# Designing a minibinder against an McjB C-terminal domain protein

The starting design is a 73-residue minibinder that lays two helices and their connecting loop against a microcin J25-processing protein McjB C-terminal domain-containing protein from Actinomycetes. The target sequence may be just one domain of that protein.

Target: MALGTEFEVDVRRGERSAAAWAVRAARVLVRLPPRRIEWILKQLHRGSRPAPFDDAERWRRRVVEVSPDAAGRYGCLTRSVATTLLSRRYGAWTTWCVGVRTELPFAAHAWVEADGKLVGEAGDMTTFSRLIVVGRHVNVGDDVS

Starting binder: MIKYEDLTPKQQKAFMMFYAMYKNNGESFSKAYVKELLVLYMKKQGIELDEDMTDEQIDKILEALEKRLKEEQ

Computed backbone of the complex, before any changes:
């Protein structure tokens, strides 16, 4: 049964390599003006299909695996952008969200959603208000796919 | 031209809130990004923004807020 294990290792290695590039790209993108980031992500969703939840969860896990700095609360912007970029690499998209908690303790957070569900967020997100949402609305890109 | 002291109570609370978020999340979000979140939040909440509120004016208000908070410590 080594063949099944070798196949699984090959798929994971491919996704980890793509995730590493997605993280590098995300680190550059998050330094751009916010409207430029939003615009780029809107363009990148064109021609992709909604990500299934299980794929989105796996891709987010790959991003965390290749960039432990992106795993904590301080890496959420890079992590969320990288996950969206990785999903696009595989022809899919995850909805990219930025929101704020408006009750103490005040916080900003960035995350992704798939199938209307939060991907990989362990905490109570009901106290967050979404301020930016990319890829939730049907657009020309969805029609092309 | 617009100073922190000239802001309405709702505007002052929004600036204080986002200043606190920036200090707590500075590694996650750049100052520029937090400033845009502040503007988006105020629009969503219906808090009026002066049309002359430029990025530079926001920076001045945040700097004034930081100075005020340091003096109160």
């Amino acid at each position: 049964m080594a063949l099944g294990t070798e196949f699984e290792v090959d798929v994971r290695r491919g996704e980890r390599s793509a995730a590493a590039w997605a993280v590098r790209a995300a680190r550059v993108l998050v330094r751009l003006p916010p409207r430029r980031i939003e615009w780029i992500l809107k363009q990148l969703h064109r021609g992709s299909r909604p990500a299934p939840f299980d794929d989105a969860e796996r891709w987010r896990r790959r991003v965390v695996e290749v960039s432990p700095d992106a795993a904590g609360r301080y890496g959420c912007l890079t992590r969320s952008v990288a996950t969206t970029l990785l999903s696009r690499r595989y022809g899919a998209w995850t909805t990219w969200c930025v929101g704020v908690r408006t009750e103490l303790p005040f916080a900003a957070h960035a995350w992704v959603e798939a199938d209307g569900k939060l991907v990989g967020e362990a905490g109570d997100m009901t106290t967050f208000s979404r301020l930016i949402v990319v890829g939730r609305h049907v657009n020309v890109g969805d029609d092309v796919s | 031209m617009i100073k922190y002291e000239d802001l309405t109570p709702k505007q002052q609370k929004a600036f204080m809130m986002f200043y606190a978020m920036y200090k707590n999340n500075g590694e996650s979000f750049s100052k520029a990004y937090v400033k845009e979140l502040l503007v988006l939040y105020m629009k969503k909440q219906g808090i009026e923004l002066d049309e002359d509120m430029t990025d530079e004016q926001i920076d001045k208000i945040l700097e004034a807020l930081e100075k005020r908070l340091k003096e109160e410590q």

On the binder's first helix, Met17, Phe18 and Met21 cover the target surface around Val100 and Phe106, while Glu27 and Ser28 meet the target's Tyr74 loop. Phe29, in the connecting loop, rests against target Cys76, Leu77, Ala108 and His109. The second helix runs from the target's Pro34 to its strand at Ser129 to Ile132.

All structures and binding changes here come from a computational model that evaluates predicted interfaces, and none is measured. Each variant is built on and compared with the template, meaning the best design so far.

## The end of the first helix and the face of the second

The first variant changes binder Asn25 to Asp and Glu27 to Gly, and predicted affinity is about the same. Asn25 only grazes target Ala107 and Ala108, and Asp is similarly marginal beside Arg73 and Tyr74. Gly gives up the contact Glu27 makes with Tyr74, while binder Tyr41 picks up target Val100. The template stays as it is.

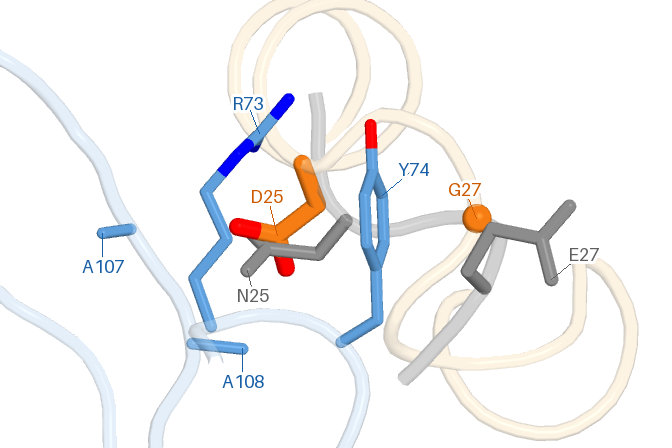
Asn25 to Asp and Glu27 to Gly near target Arg73, Tyr74, Ala107 and Ala108, with old side chains gray, new ones orange and target residues blue. These views use one predicted model apiece and draw its polar contacts as dashes; the text counts only contacts that most of the models share.

Changing binder Glu27 to Gln and Glu36 to Tyr is predicted to strengthen binding. Gln27 only brushes target Tyr74. Tyr36 gives up the glutamate's salt bridge with target Arg35, but lies against Pro34, Arg35 and Ile132 and hydrogen-bonds to Glu38. Elsewhere, binder Met21, Leu40 and Tyr41 gain nonpolar contacts, and binder Lys43 no longer sits near the like-charged Arg35. A ring with a polar tip plausibly suits this mixed surface, though the two substitutions share the result. Both enter the template.

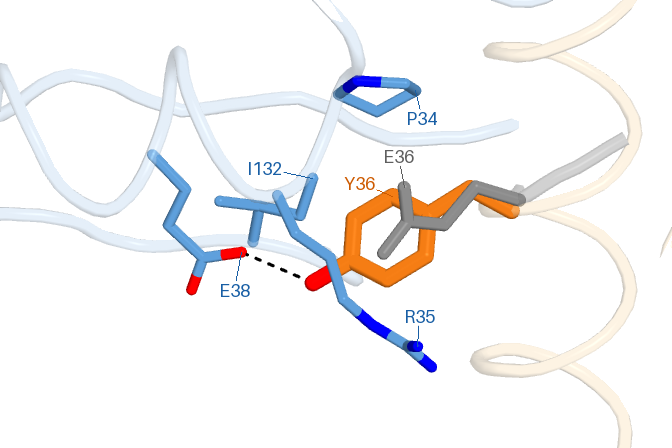
Glu36 to Tyr beside target Pro34, Arg35, Glu38 and Ile132.

## The connecting loop and second helix

With binder Phe29 changed to His and Lys44 to Arg, predicted affinity falls. Phe29 touches target Cys76, Leu77, Val98, Ala108 and His109, whereas the smaller, more polar His keeps only Ala108. Arg44 preserves the hydrogen bond to the target's Arg130 backbone and meets Leu131 and Gly141, but loses the bond to Ser129. Lost hydrophobic packing at 29 looks the likelier cause, although the pair cannot be separated. Neither is kept.

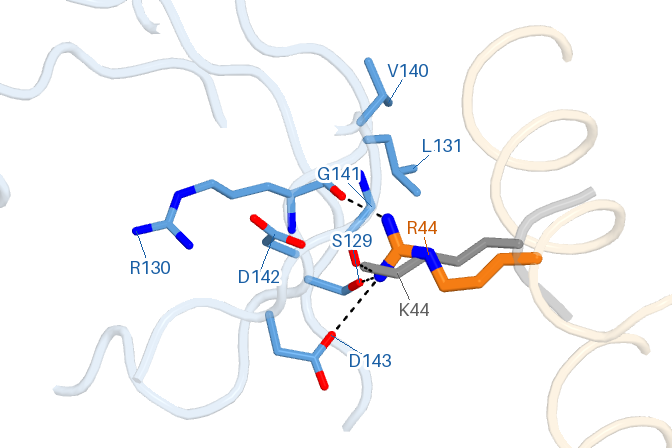
Lys44 to Arg near target Ser129, Arg130, Leu131 and Gly141.

Binder Tyr33 to Trp improves the modelled interface. Tyr reaches target Pro34, Leu77 and Ile132, and Trp holds these while adding the target's Ile37, Trp96 and Val98. Binder Ala32 also settles against Pro34, though Tyr41 loses target Val100. The larger indole ring appears to fill a hydrophobic hollow that Tyr only partly occupies. Trp33 joins the template.

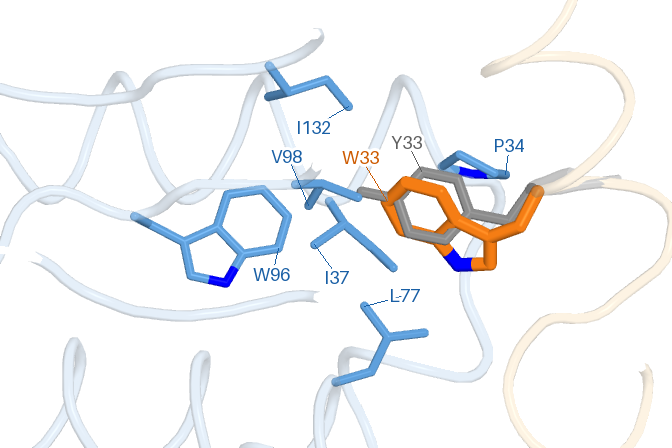
Tyr33 to Trp among target Pro34, Ile37, Leu77, Trp96, Val98 and Ile132.

## Polar positions around the rim

Changing binder Ser28 to Phe and Lys44 to Phe leaves predicted affinity roughly level. Phe28 adds target Arg73 to the existing Tyr74 contact. Phe44 forfeits the lysine's hydrogen bonds to target Ser129 and Arg130 and hardly reaches Leu131. A gain may offset a loss, or neither position may matter much. The template keeps Ser28 and Lys44.

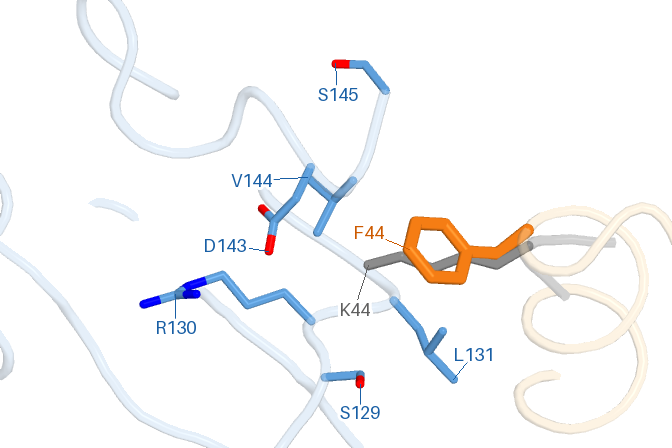
Lys44 to Phe beside target Ser129, Arg130 and Leu131.

Binder Asn25 to Gln makes no appreciable difference to predicted binding. Asn hydrogen-bonds to target Arg73 in this template, while the longer Gln lies against Ala107 and Ala108 and bonds to the Ala108 backbone. Binder Phe29 also loses target Val98. This looks like an even trade of polar partners, and Asn stays.

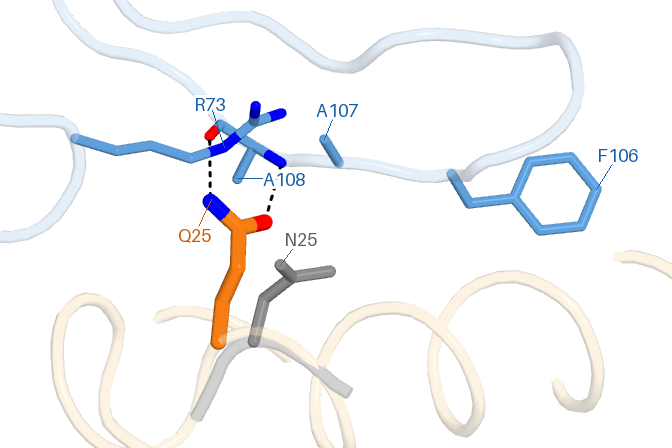
Asn25 to Gln near target Arg73, Phe106, Ala107 and Ala108.

## Along the Leu131 strand

When binder Leu40 goes to His, predicted affinity holds steady. Leu touches target Leu131 and Ile132, and His retains only Ile132. Meanwhile binder Leu37 gains Ile132, and binder Ser28 hydrogen-bonds to the target backbone at Arg73 and Tyr74. These adjustments may compensate, or position 40 may simply tolerate some polarity. Leu remains in the template.

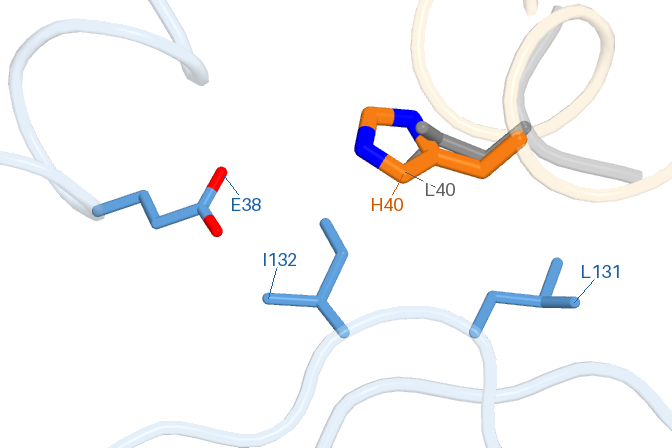
Leu40 to His near target Glu38, Leu131 and Ile132.

Binder Leu37 to Ile is predicted to weaken binding. Leu spans target Val98 and Leu131, but Ile reaches only Val98. The two side chains have the same size and similar hydrophobicity, so shape is the probable explanation: Ile branches closer to the backbone, which changes its reach and is somewhat less comfortable in a helix. Leu37 is retained.

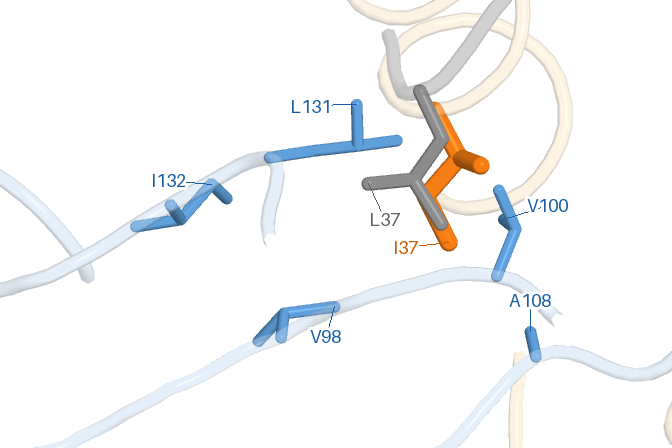
Leu37 to Ile near target Val98, Val100, Leu131 and Ile132.

## Beside Tyr74 and Glu38

Predicted affinity is essentially unchanged by binder Ser28 to Ala. Both small side chains sit against target Tyr74, which suggests that the serine hydroxyl contributes little here. The substitution is not carried forward.

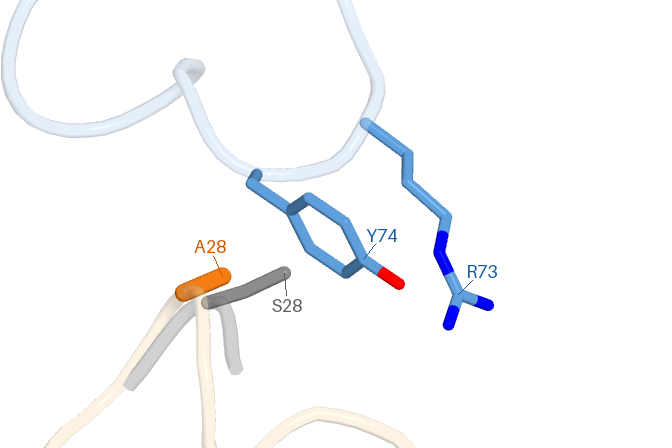
Ser28 to Ala beside target Arg73 and Tyr74.

For binder Tyr36 to Lys, predicted affinity is lower. Lys still touches target Pro34 and Ile132 and replaces the hydrogen bond to Glu38 with a salt bridge, but it loses the contact with Arg35. An exposed salt bridge often earns little because water competes for both charges, and Lys also brings positive charge toward the arginine. The broad, neutral ring seems the better match, and Tyr36 stays.

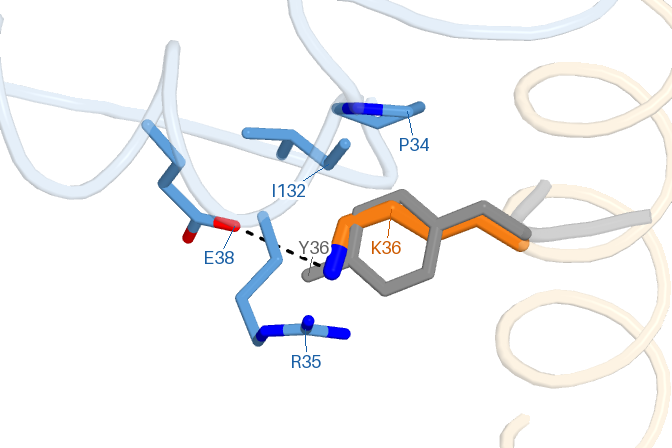
Tyr36 to Lys among target Pro34, Arg35, Glu38 and Ile132.

## The first helix and the Phe106 loop

With binder Met21 changed to Ile, predicted affinity rises. Both residues contact target Val100, Phe106, Ala107 and Ala108, and the only addition is that binder Met17 now reaches Val100. The contacts alone do not explain much. Ile is less flexible than Met and may give up less freedom on binding, or it may let the helix seat more snugly. Ile21 becomes part of the template.

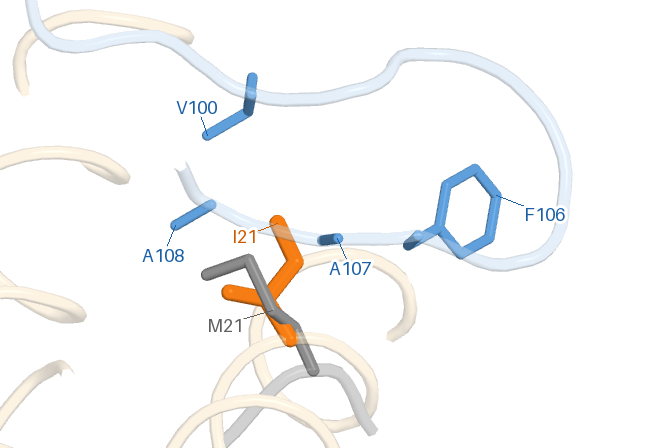
Met21 to Ile against target Val100, Phe106, Ala107 and Ala108.

Binder Asn24 to Lys leaves the modelled interface about as good as before. Asn hydrogen-bonds to the backbone of target Phe106, while Lys merely skims Pro105 and Phe106. That bond appears to be dispensable, perhaps because water can readily replace it. The template keeps Asn24.

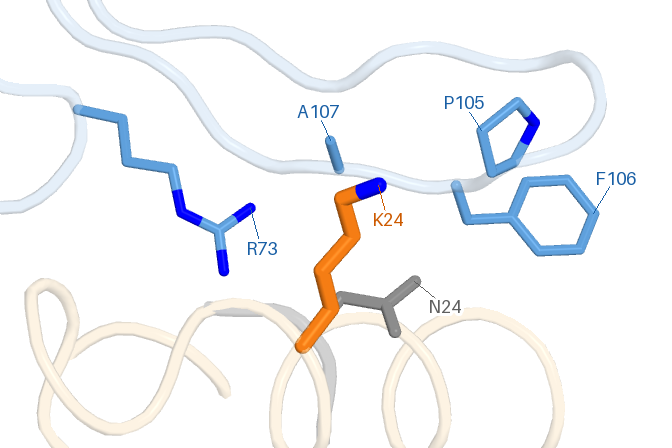
Asn24 to Lys near target Arg73, Pro105, Phe106 and Ala107.

Changing binder Ser28 to Asn has no clear effect on predicted affinity. Ser here lies against target Tyr74 and hydrogen-bonds to its backbone, and Asn does both while adding a bond to the Arg73 backbone. Together with the Ala and Phe variants, this points to a permissive position. Ser stays.

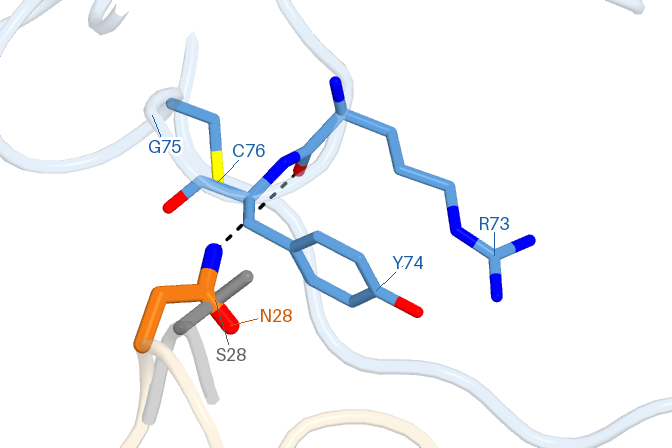
Ser28 to Asn beside target Arg73, Tyr74, Gly75 and Cys76.

Binder Asn25 to Gln, now on the Ile21 template, again leaves predicted affinity level. Asn already touches target Ala107 and bonds to the Ala108 backbone, so Gln adds only some packing against Ala108. Binder Leu37 gains target Ile132, but binder Met17, Ile21 and Asn24 lose their respective links to target Thr102, Ala108 and Phe106. The longer amide seems merely to redistribute contacts and is not adopted.

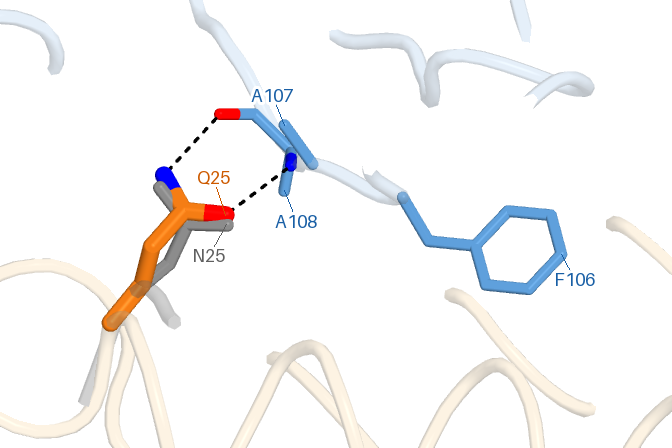
Asn25 to Gln beside target Phe106, Ala107 and Ala108.

## The N-terminal region and the flanks of the helices

Predicted binding is indifferent to binder Thr8 to Ser. The position lies in the loop before the first interface helix, where neither residue makes a lasting contact with the target. Thr8 is kept.

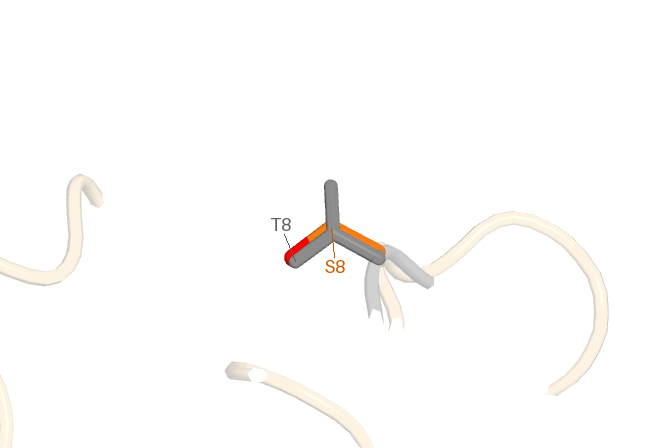
Thr8 to Ser, with no target residue close enough to be drawn.

After binder Tyr41 to His, predicted affinity is much the same. Each ring rests against target Leu131, so the smaller one apparently supplies what this contact needs. The template continues with Tyr.

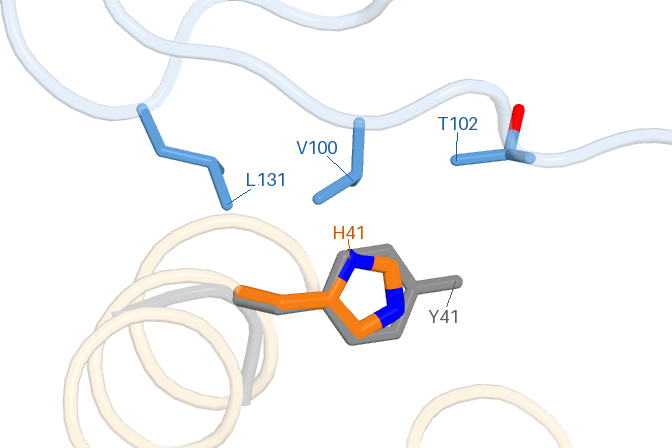
Tyr41 to His near target Val100, Thr102 and Leu131.

Binder Lys10 to Ala leaves predicted affinity where it is. This position is early in the first helix, and neither side chain consistently reaches the target, so removing the charge has no evident consequence for the interface. Lys10 stays.

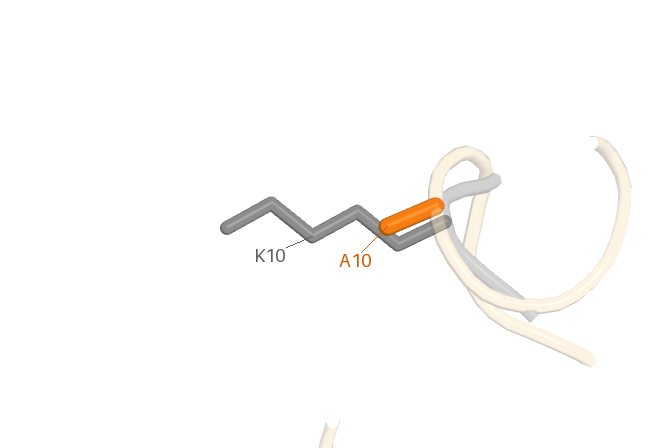
Lys10 to Ala, with no target residue close enough to be drawn.

Combining binder Asn24 to Lys with Tyr41 to His produces no clear shift in predicted binding. As in the single variants, Lys24 loses the bond to the target's Phe106 backbone and His41 keeps hold of Leu131. Binder Met17 also slips off target Val100. The substitutions appear tolerated together as well as apart, and neither is carried forward.

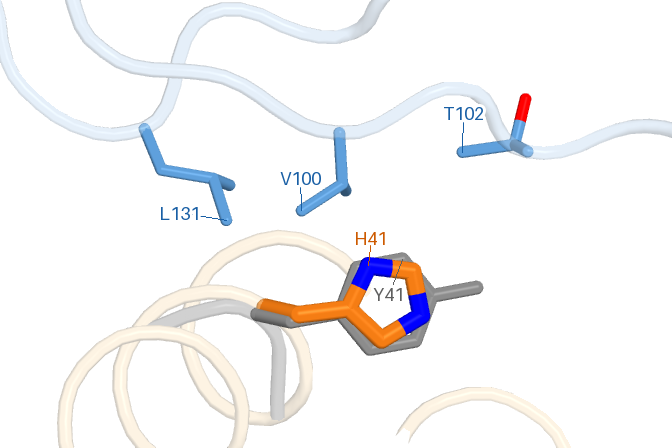
Tyr41 to His near target Val100, Thr102 and Leu131.

## What the target asks of a binder

The best design overall carries Met21 to Ile, Glu27 to Gln, Tyr33 to Trp and Glu36 to Tyr. Its predicted affinity is far higher than that of the starting design, and its interface is modelled with confidence.

Final binder: MIKYEDLTPKQQKAFMMFYAIYKNNGQSFSKAWVKYLLVLYMKKQGIELDEDMTDEQIDKILEALEKRLKEEQ

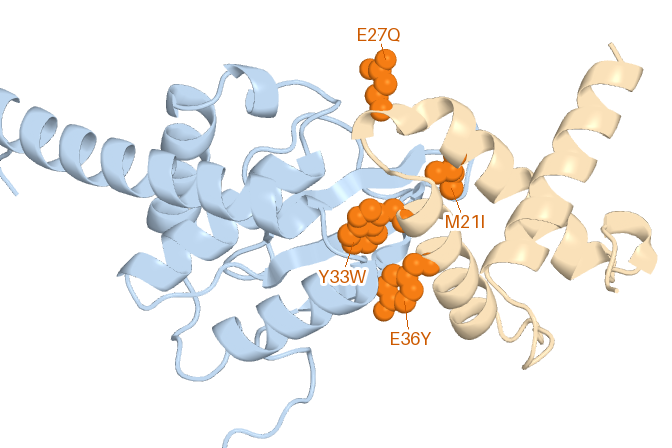
The final complex, with the target pale blue, the binder pale orange and the side chains that differ from the start shown as orange spheres.

The predictions favor well-shaped hydrophobic side chains across the middle of the site. Binder position 33 does best with Trp, filling the hollow lined by target Ile37, Leu77, Trp96 and Val98. Position 37 prefers Leu, which bridges target Val98 and Leu131, and position 21 prefers Ile to Met against target Val100 and Phe106. At 36, Tyr combines broad packing with a hydrogen bond to target Glu38. Phe29 is probably worth preserving, although its only replacement comes paired with another substitution. Binder Met17 and Phe18 also cover target Val100, but no variant tests them.

The rim looks more forgiving. Binder positions 24, 25, 28, 40 and 41 accept the alternatives tried, and making or losing a hydrogen bond there changes predicted affinity little. The separate roles of Gln27 and Lys44 remain unresolved. The predictions argue against Ile at 37, against trading the ring at 36 for Lys and its salt bridge, and, more tentatively, against a smaller polar ring at 29.